# Side-chain substitutions in a nanobody against a DUF1353 protein

The target was a bacterial protein containing a DUF1353 domain, and the sequence used may represent just one domain of it. Its site combined two kinds of surface: an extended strand with neighbouring loops, and a group of helical residues. The binder was a nanobody (VHH) of 112 residues.

Target sequence: MWITDVHVTDVDGSFGDFMLEEALVYMDGNDKEWITPPLFVSDLSSIPALLRPFIPKTILGKAPWLHDYLYRTQPEGVTRKRADQLFKEGALDEGMPHWKSHIMYRGLRLGGWMAWRKNKKLISSGVA

Starting nanobody sequence: EVQLVESGGGLVQAGGSLRLSCVASGITLGDHQLAWYRQPPGNERDWVATIYGGKTAYADSVKGRFTVSRDNAKNTLYLQMNSLEPEDTATYYCWDYVAQIWGQGTLVTVSS

A model of the two together, with the target as the first chain:
């Protein structure tokens, strides 16, 4: 269940980049709260290009923001599969048809690994 | 070698204050999107504060008590923590969204 709406602004000099003005909050089926912080900047690149026509063309789609945040930060205990499941769950909760959300999920499972791997290589951990 | 190193943690009484520092080496923080996170004992790492583009944002639990800032001349991110509560006890980490790098963490313990 989405607790908040998406509020974004353009980022100057960067075509396709947007910044969250307010936190985006999703409550999953286990009552866990997923927060995408304010001031997070994204072009939603965690979603393979072939799948983007299935996403609402507005930048106000909620599930793509949470998904990109999870791909970029890869929090402890969060797998790529879980991040893709949260996309499907969040998309259904914002009104995406079941057939479309399923296609999106399958596409993310097949094609999202490149974005995940790229981000994982960039991430360095300071946690001992 | 690219590193973020946090410091300034310690034991403090409830109602007290601490200032955390996060010094970067091997990279220039510049106008990077930067954040503080914290991980309470036995719990997941939670977002605390972000600074980007002259703007700051805070988690509801710390709003009005914590202030994030940076000094680009010193390549350092700061977190000023006032009116500390026992619930603020955690290991605090800095995070650079651009470099995608975590610091090692600094422990803050707030006693009642």
């Amino acid at each position: 269940m989405w607790i908040t709406d998406v509020h974004v602004t353009d980022v100057d000099g960067s075509f396709g980049d947007f910044m969250l003005e307010e936190a985006l909050v999703y409550m999953d089926g286990n009552d866990k709260e997923w927060i995408t912080p304010p001031l997070f900047v994204s072009d939603l690149s965690s979603i393979p290009a072939l799948l983007r026509p299935f996403i609402p063309k507005t930048i106000l789609g909620k599930a793509p923001w949470l998904h990109d945040y999870l791909y970029r930060t890869q929090p402890e205990g969060v797998t790529r599969k879980r991040a893709d499941q949260l996309f499907k769950e969040g998309a259904l909760d914002e009104g995406m048809p079941h057939w479309k959300s399923h296609i999106m999920y399958r596409g993310l499972r097949l094609g999202g690994w490149m974005a995940w791997r790229k981000n994982k290589k960039l991430i360095s951990s300071g946690v001992a | 070698e690219v590193q973020l190193v946090e410091s300034g943690g310690g034991l403090v009484q409830a109602g007290g204050s601490l200032r955390l520092s996060c010094v970067a080496s091997g990279i220039t923080l510049g106008d990077h999107q930067l954040a503080w996170y914290r991980q309470p004992p036995g719990n997941e790492r939670d977002w605390v504060a972000t600074i980007y583009g002259g703007k700051t944002a805070y988690a509801d639990s710390v709003k009005g008590r914590f202030t994030v800032s940076r000094d680009n001349a010193k390549n350092t991110l700061y977190l000023q923590m006032n009116s500390l509560e026992p619930e603020d006890t955690a290991t605090y980490y800095c995070w650079d969204y651009v470099a995608q790098i975590w610091g090692q963490g600094t422990l803050v313990t707030v006693s009642s």

Residues are numbered sequentially along each chain, not by an antibody scheme. All structures and effects on binding described here came from computational prediction, not from laboratory experiments.

On the strand side, the target presented P37, P38, L39, F40 and V41, with M19 nearby. The starting nanobody covered this stretch with Q33 of CDR1, framework residue W47, and T50, Y52, K55 and A57 of CDR2. On the helical side, W95 and Q100 of CDR3 met the target's R72, T73, N119, L122 and I123, while Y97 of the same loop lay against the target's F40. The framework also supplied a hydrogen bond from Y37 to the target's Y69 and a salt bridge from E44 to the target's K32.

Each candidate was made from the best design so far and compared with it. Substitutions always refer to the nanobody.

## Y52F, K55L and I101T

The candidate combining Y52F, K55L and I101T ranked lower than the starting design. In CDR2, Y52 had packed against the target's M19 and V41, and K55 against its L39, while I101 in CDR3 had only grazed the target's S124. The substitutions removed a hydroxyl and a positive charge from CDR2 and made position 101 more polar. No reliable binding pose emerged, and the loss could not be assigned to any one change.

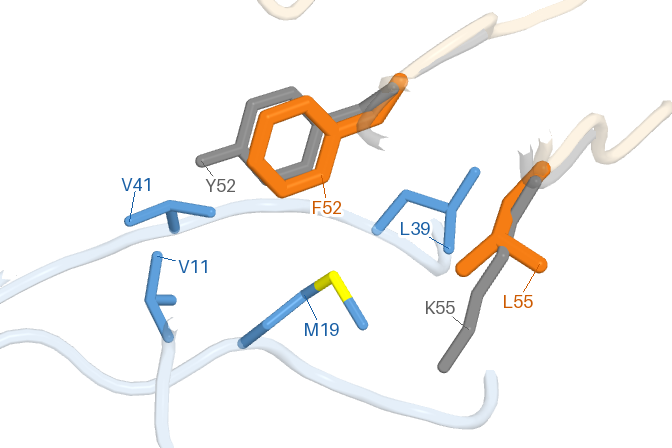
Y52F and K55L near the target's V11, M19, L39 and V41, with old side chains in gray, new ones in orange and target residues in blue. Only one of the repeated predictions is pictured each time, with dashes for its possible hydrogen bonds; only those that persist from model to model count as bonds in the text.

## A57V and Y97H

Predicted affinity fell sharply with A57V and Y97H, and the complex could not be modelled with confidence. The small A57 had rested on the target's P38 and L39, where a branched valine may have lacked room. Y97 had packed on the target's F40, and histidine offered that neighbour a smaller, more polar ring. Either change could have been responsible.

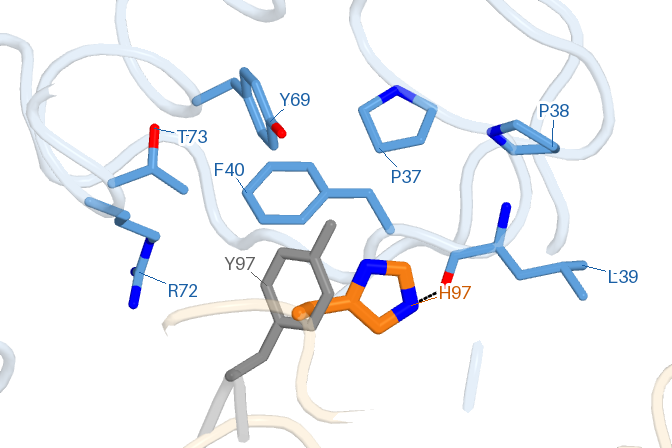
Y97H among the target's P37, P38, L39, F40, Y69, R72 and T73.

## K55I

On its own, K55I ranked lower. Lysine had laid its flexible hydrocarbon chain against the target's L39, whereas the isoleucine candidate had no dependable pose. Although isoleucine might seem a natural partner for leucine, it is shorter than lysine, uncharged and branched close to the backbone. The result suggested that this CDR2 position needed reach or charge as well as a nonpolar surface.

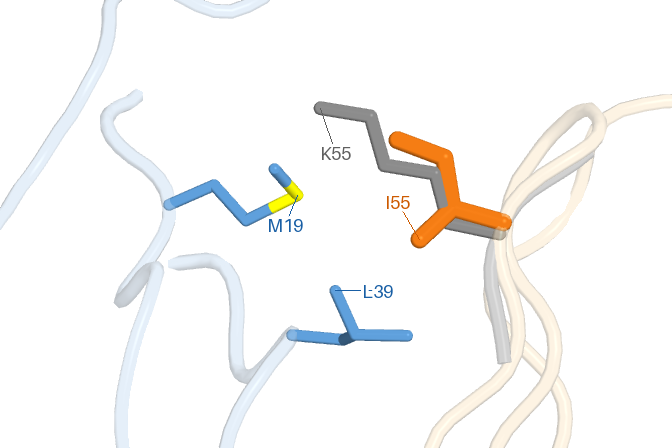
K55I beside the target's M19 and L39.

## T50K and I51D

Together, T50K and I51D ranked much lower and left the binding mode uncertain. T50 had packed on the target's L39, which I51 had scarcely reached. A long, charged lysine was plausibly a poor fit against that leucine. Position 51 usually points into a nanobody's core, so aspartate may also have disturbed the support for CDR2.

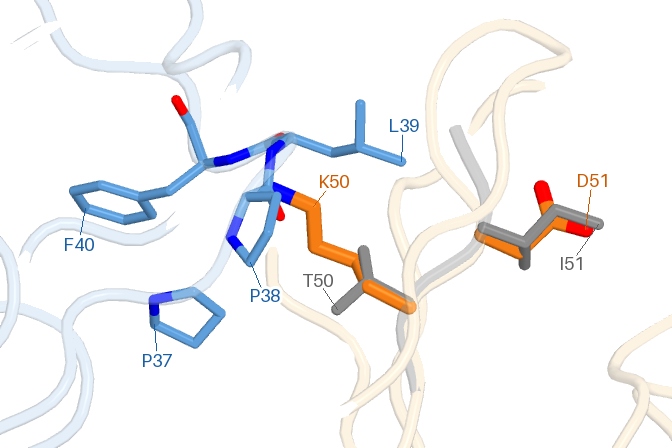
T50K and I51D, laid onto the earlier design's pose, near the target's P37, P38, L39 and F40.

## Y52I and T56V

With Y52I and T56V, predicted affinity fell. The ring of Y52 had spanned the target's M19 and V41, while T56 had made only marginal contact with its L39. Valine preserved the shape of threonine, but isoleucine could not reproduce a broad aromatic face. That made position 52 the likelier cause, although there was no trustworthy pose to confirm it.

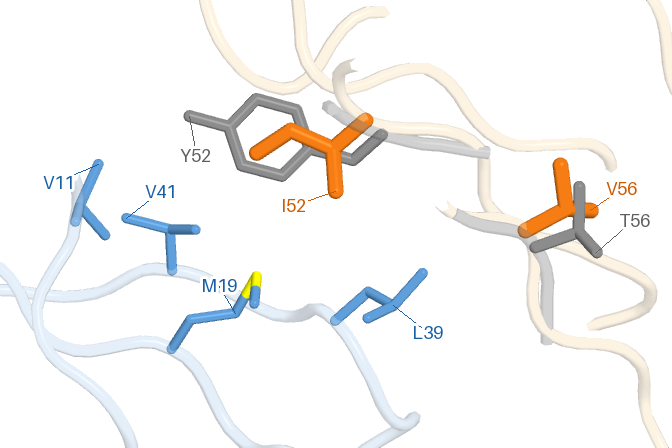
Y52I and T56V with the target's V11, M19, L39 and V41.

## Q100I

The single substitution Q100I ranked higher. In CDR3, glutamine had hydrogen-bonded to the target's N119 and the backbone of its R72, and had packed on its L122. Isoleucine gave up those bonds but packed against the target's R72, N119, L122 and I123. Elsewhere, the nanobody's K55 gained contact with the target's M19.

Hydrogen bonds at a protein surface compete with water and may yield little net benefit. Here, covering the nonpolar parts of the helical side chains appeared to be worth more. This candidate became the best design so far.

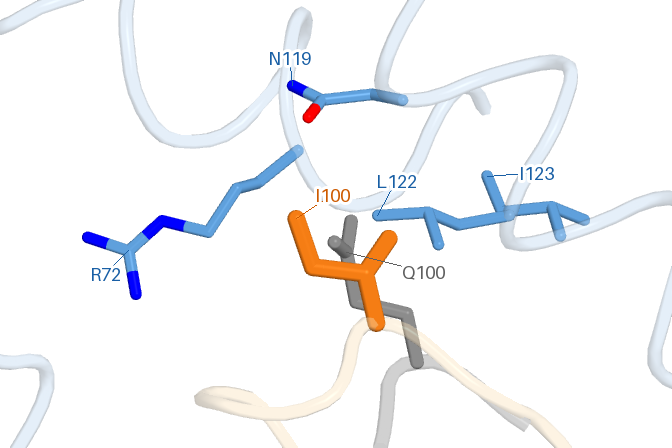
Q100I among the target's R72, N119, L122 and I123.

## T50P and I100D

The pair T50P and I100D brought a steep fall in predicted affinity, with no convincing pose. Aspartate put a short, charged group where isoleucine had packed among the target's R72, N119, L122 and I123, and the nearby arginine did not rescue the candidate. Proline, replacing the threonine against the target's L39, may also have distorted the strand leading into CDR2.

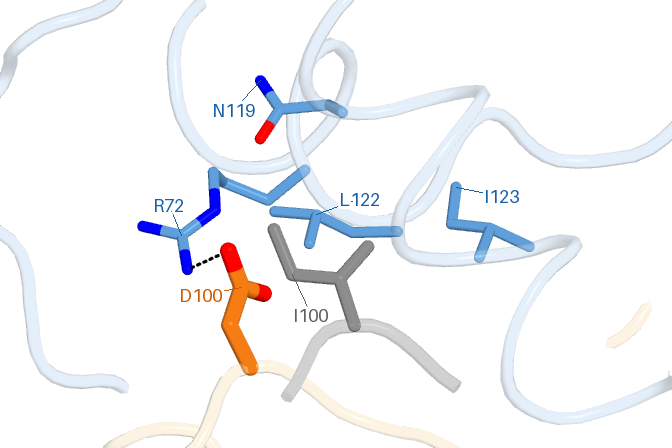
I100D with the target's R72, N119, L122 and I123.

## K55V and A99W

The candidate carrying K55V and A99W ranked far lower and could not be placed reliably. Valine, like isoleucine earlier, lacked the length and charge of K55, which now lay on the target's M19 and L39. In CDR3, A99 had just brushed the target's L122, and so light a contact did not necessarily mean there was space for tryptophan. The two effects were not separated.

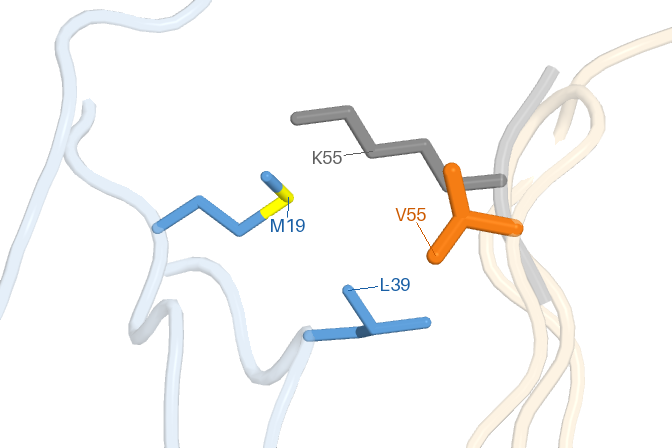
K55V next to the target's M19 and L39.

## Y97F

Y97F left predicted affinity essentially unchanged. In the best design so far, Y97 packed on the target's F40 and Y69, and its backbone hydrogen-bonded to the target's R72. Phenylalanine kept the aromatic contacts, though the backbone bond was not seen. The ring thus seemed to matter more than its hydroxyl. The substitution was not retained at this point.

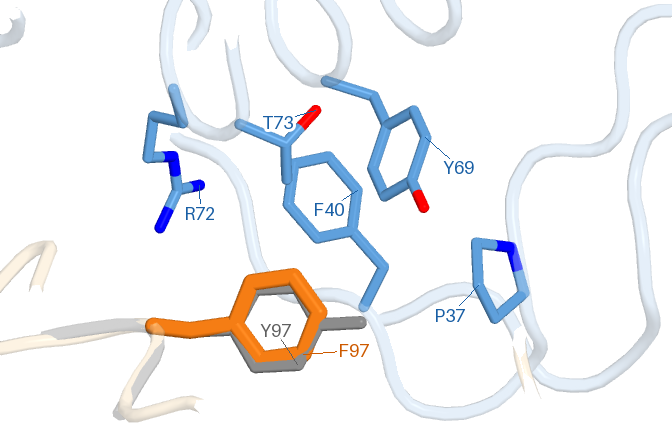
Y97F surrounded by the target's P37, F40, Y69, R72 and T73.

## I100V

Shortening the side chain through I100V lowered predicted affinity. Valine still packed on the target's N119 and L122 but no longer reached its R72 or I123, and the nanobody's Y97 lost contact with the target's Y69. Since the two side chains differ by a single carbon, position 100 appeared to need sufficient size as well as hydrophobicity.

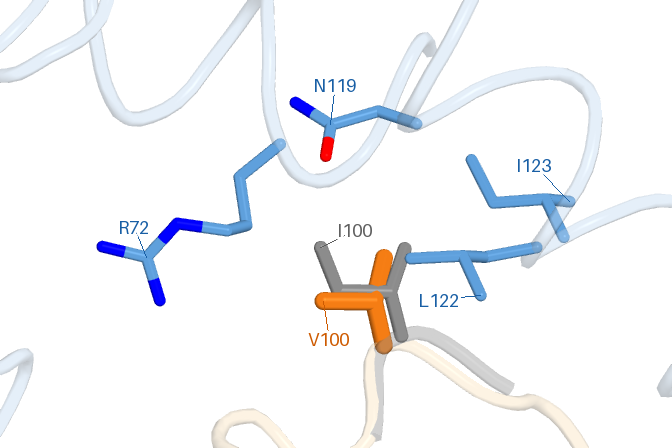
I100V among the target's R72, N119, L122 and I123.

## Y97R, I100Q and I101V

Three CDR3 substitutions, Y97R, I100Q and I101V, ranked much lower together and gave no credible pose. Arginine replaced the ring lying on the target's F40 and Y69 and would have brought positive charge near its R72. Glutamine reversed the earlier favorable change against the helices, and valine shortened a residue that had packed on the target's G126. The reversal probably contributed, but the individual shares were unknown.

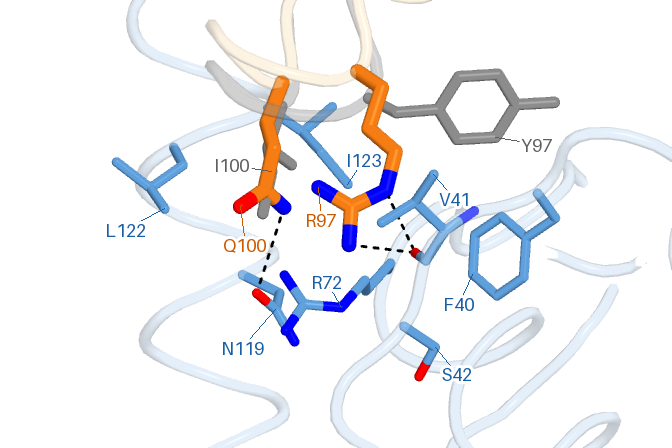
Y97R and I100Q near the target's F40, V41, S42, R72, N119, L122 and I123.

## Q33N and Y97F

Predicted affinity rose when Q33N was combined with Y97F. In the best design so far, Q33 of CDR1 packed on the target's V41 and hydrogen-bonded to its backbone. Asparagine kept both interactions and also bonded to the backbone of the target's L39. F97 matched the tyrosine's packing on the target's F40 and Y69, as well as its backbone bond to the target's R72.

Because Y97F alone had been neutral, Q33N was the likelier source of the gain. Its shorter amide seemed well placed to pair with the edge of the target's strand. Both substitutions were carried forward.

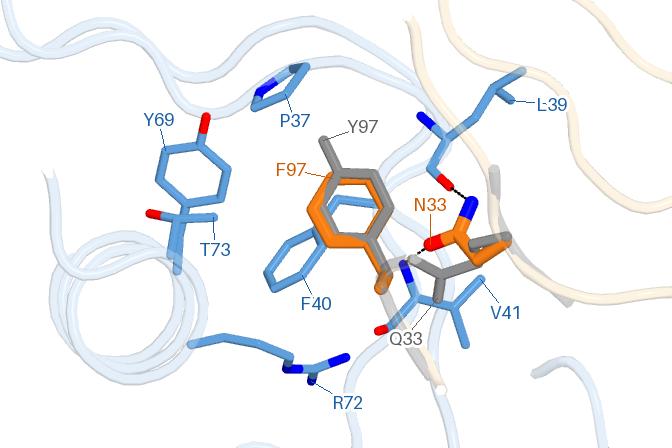
Q33N and Y97F with the target's P37, L39, F40, V41, Y69, R72 and T73.

## T56P

T56P alone ranked far lower, and its pose was unresolved. Threonine had hardly touched the target's L39, so lost contact did not explain the size of the fall. Proline restricts the backbone and removes its amide hydrogen, which may have reshaped CDR2 between the contacting residues K55 and A57.

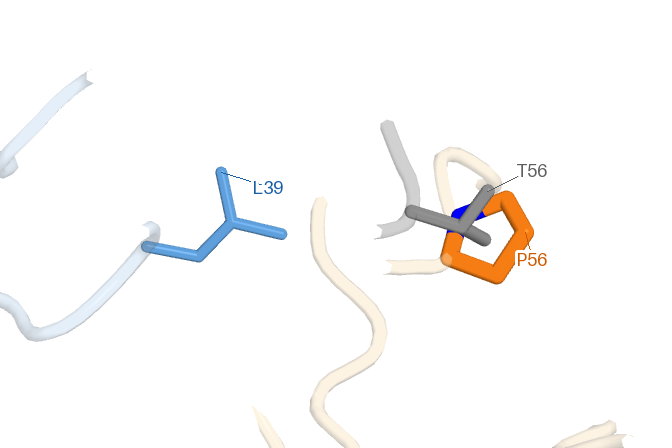
T56P near the target's L39.

## K55R, V98D and I101A

The combination of K55R, V98D and I101A ranked higher. Arginine preserved the lysine's packing on the target's L39 and added a salt bridge to the target's E21. In CDR3, position 98 made no persistent target contact as either valine or aspartate, and A101 gave up the isoleucine's contact with the target's G126.

The salt bridge was the most visible gain, but no candidate isolated it, and the CDR3 changes could have acted indirectly. All three substitutions passed into the best design so far.

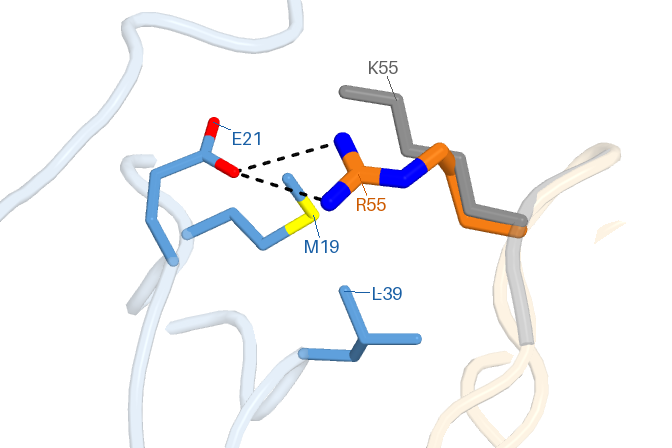
K55R with the target's M19, E21 and L39.

## N33Y

Predicted affinity fell steeply with N33Y, for which no reliable pose was found. Asparagine had packed on the target's V41 and bonded to the backbone of its L39 and V41. A bulky tyrosine could not offer the same compact donor and acceptor pair, and it probably crowded the strand.

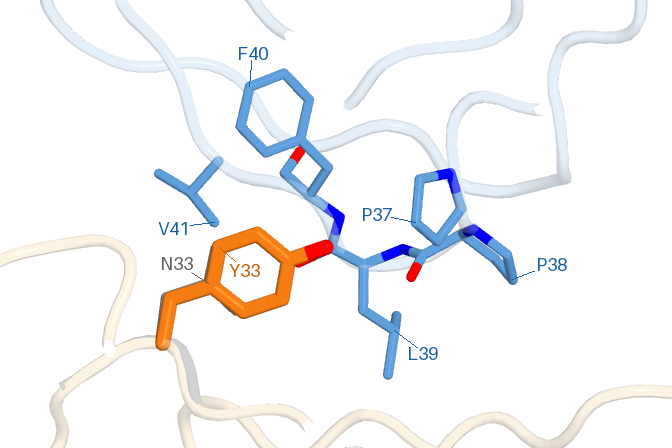
N33Y, laid onto the earlier design's pose, beside the target's P37, P38, L39, F40 and V41.

## T56P with R55 present

Introduced into the design that now carried R55, T56P again ranked much lower and lacked a well-defined pose. As before, threonine had made only glancing contact with the target's L39. The same outcome in two backgrounds supported the inference that CDR2 could not accommodate proline's backbone constraints here.

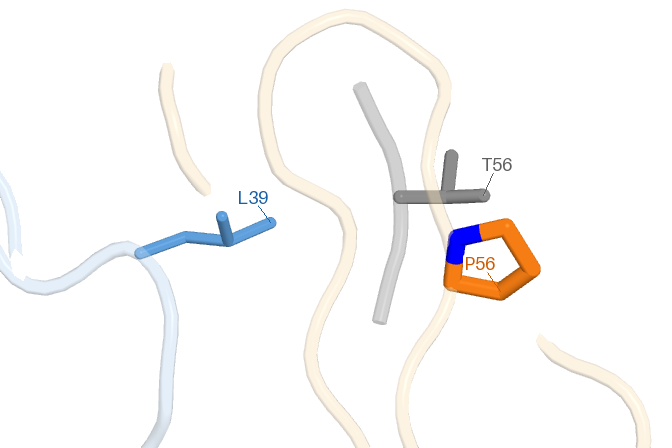
T56P alongside the target's L39.

## R55K and I100L

R55K with I100L ranked about level with the best design so far. Lysine lost the salt bridge to the target's E21 but packed on its M19 as well as L39. Leucine kept contact with the target's R72, N119 and L122 but not I123, and the nanobody's W95 lost its packing on the target's R72. These conservative changes were tolerated as a pair, suggesting that the salt bridge was not indispensable. Neither was adopted.

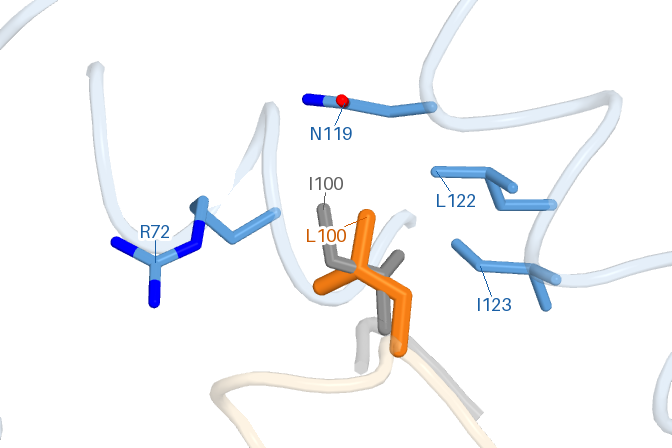
I100L among the target's R72, N119, L122 and I123.

## Y52G and R55S

With Y52G and R55S, predicted affinity fell heavily. Y52 had covered the target's V11, M19 and V41, whereas glycine merely skimmed its L39. Serine still packed on the target's L39 but formed no salt bridge to its E21. The losses spread beyond CDR2: the nanobody's N33 lost both its packing and its hydrogen bond with the target's V41, and I100 lost contact with the target's N119. The two large side chains may therefore have helped to seat the whole nanobody.

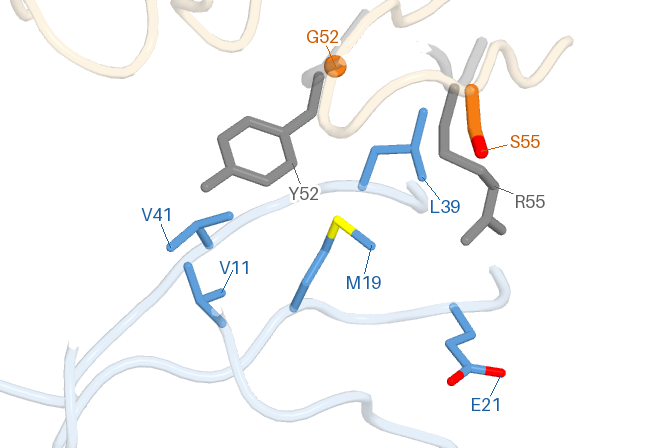
Y52G and R55S with the target's V11, M19, E21, L39 and V41.

## The resulting design

The best design overall was the candidate that introduced K55R, V98D and I101A, having inherited Q100I, Q33N and Y97F. It ranked far higher than the starting nanobody, and its interface was predicted with confidence.

Final nanobody sequence: EVQLVESGGGLVQAGGSLRLSCVASGITLGDHNLAWYRQPPGNERDWVATIYGGRTAYADSVKGRFTVSRDNAKNTLYLQMNSLEPEDTATYYCWDFDAIAWGQGTLVTVSS

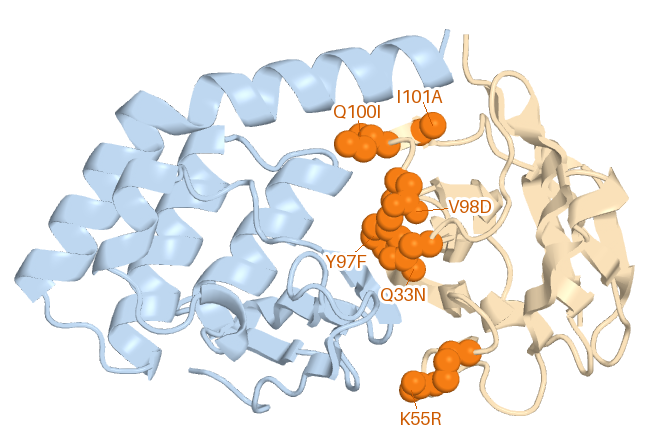
The whole final complex, with the target in pale blue, the nanobody in pale orange and the side chains that differ from the start as orange spheres.

## What this target wanted from a binder

Along the target's strand, the predictions favored a short amide at nanobody position 33, bonding to the backbone of the target's L39 and V41. They also favored keeping tyrosine at 52, over the target's V11, M19 and V41, and a long, positive side chain at 55, lying on the target's L39 and, as arginine, reaching its E21. The small T50 and A57 completed this surface, although they were varied only alongside other changes.

Toward the helices, the predictions favored a hydrophobic side chain of isoleucine or leucine size at 100, against the target's R72, N119 and L122. Tyrosine or phenylalanine suited position 97, next to the target's F40 and Y69. The nanobody's Y37, E44, W47 and W95 also contacted the target in the final model, but their requirements were never tested.

The clearest changes to avoid, each predicted to weaken binding on its own, were tyrosine at 33, isoleucine at 55, proline at 56 and valine at 100. Combined substitutions also argued, less directly, against removing the ring at 52, enlarging 57 or 99, and placing charge at 50, 51, 97 or 100.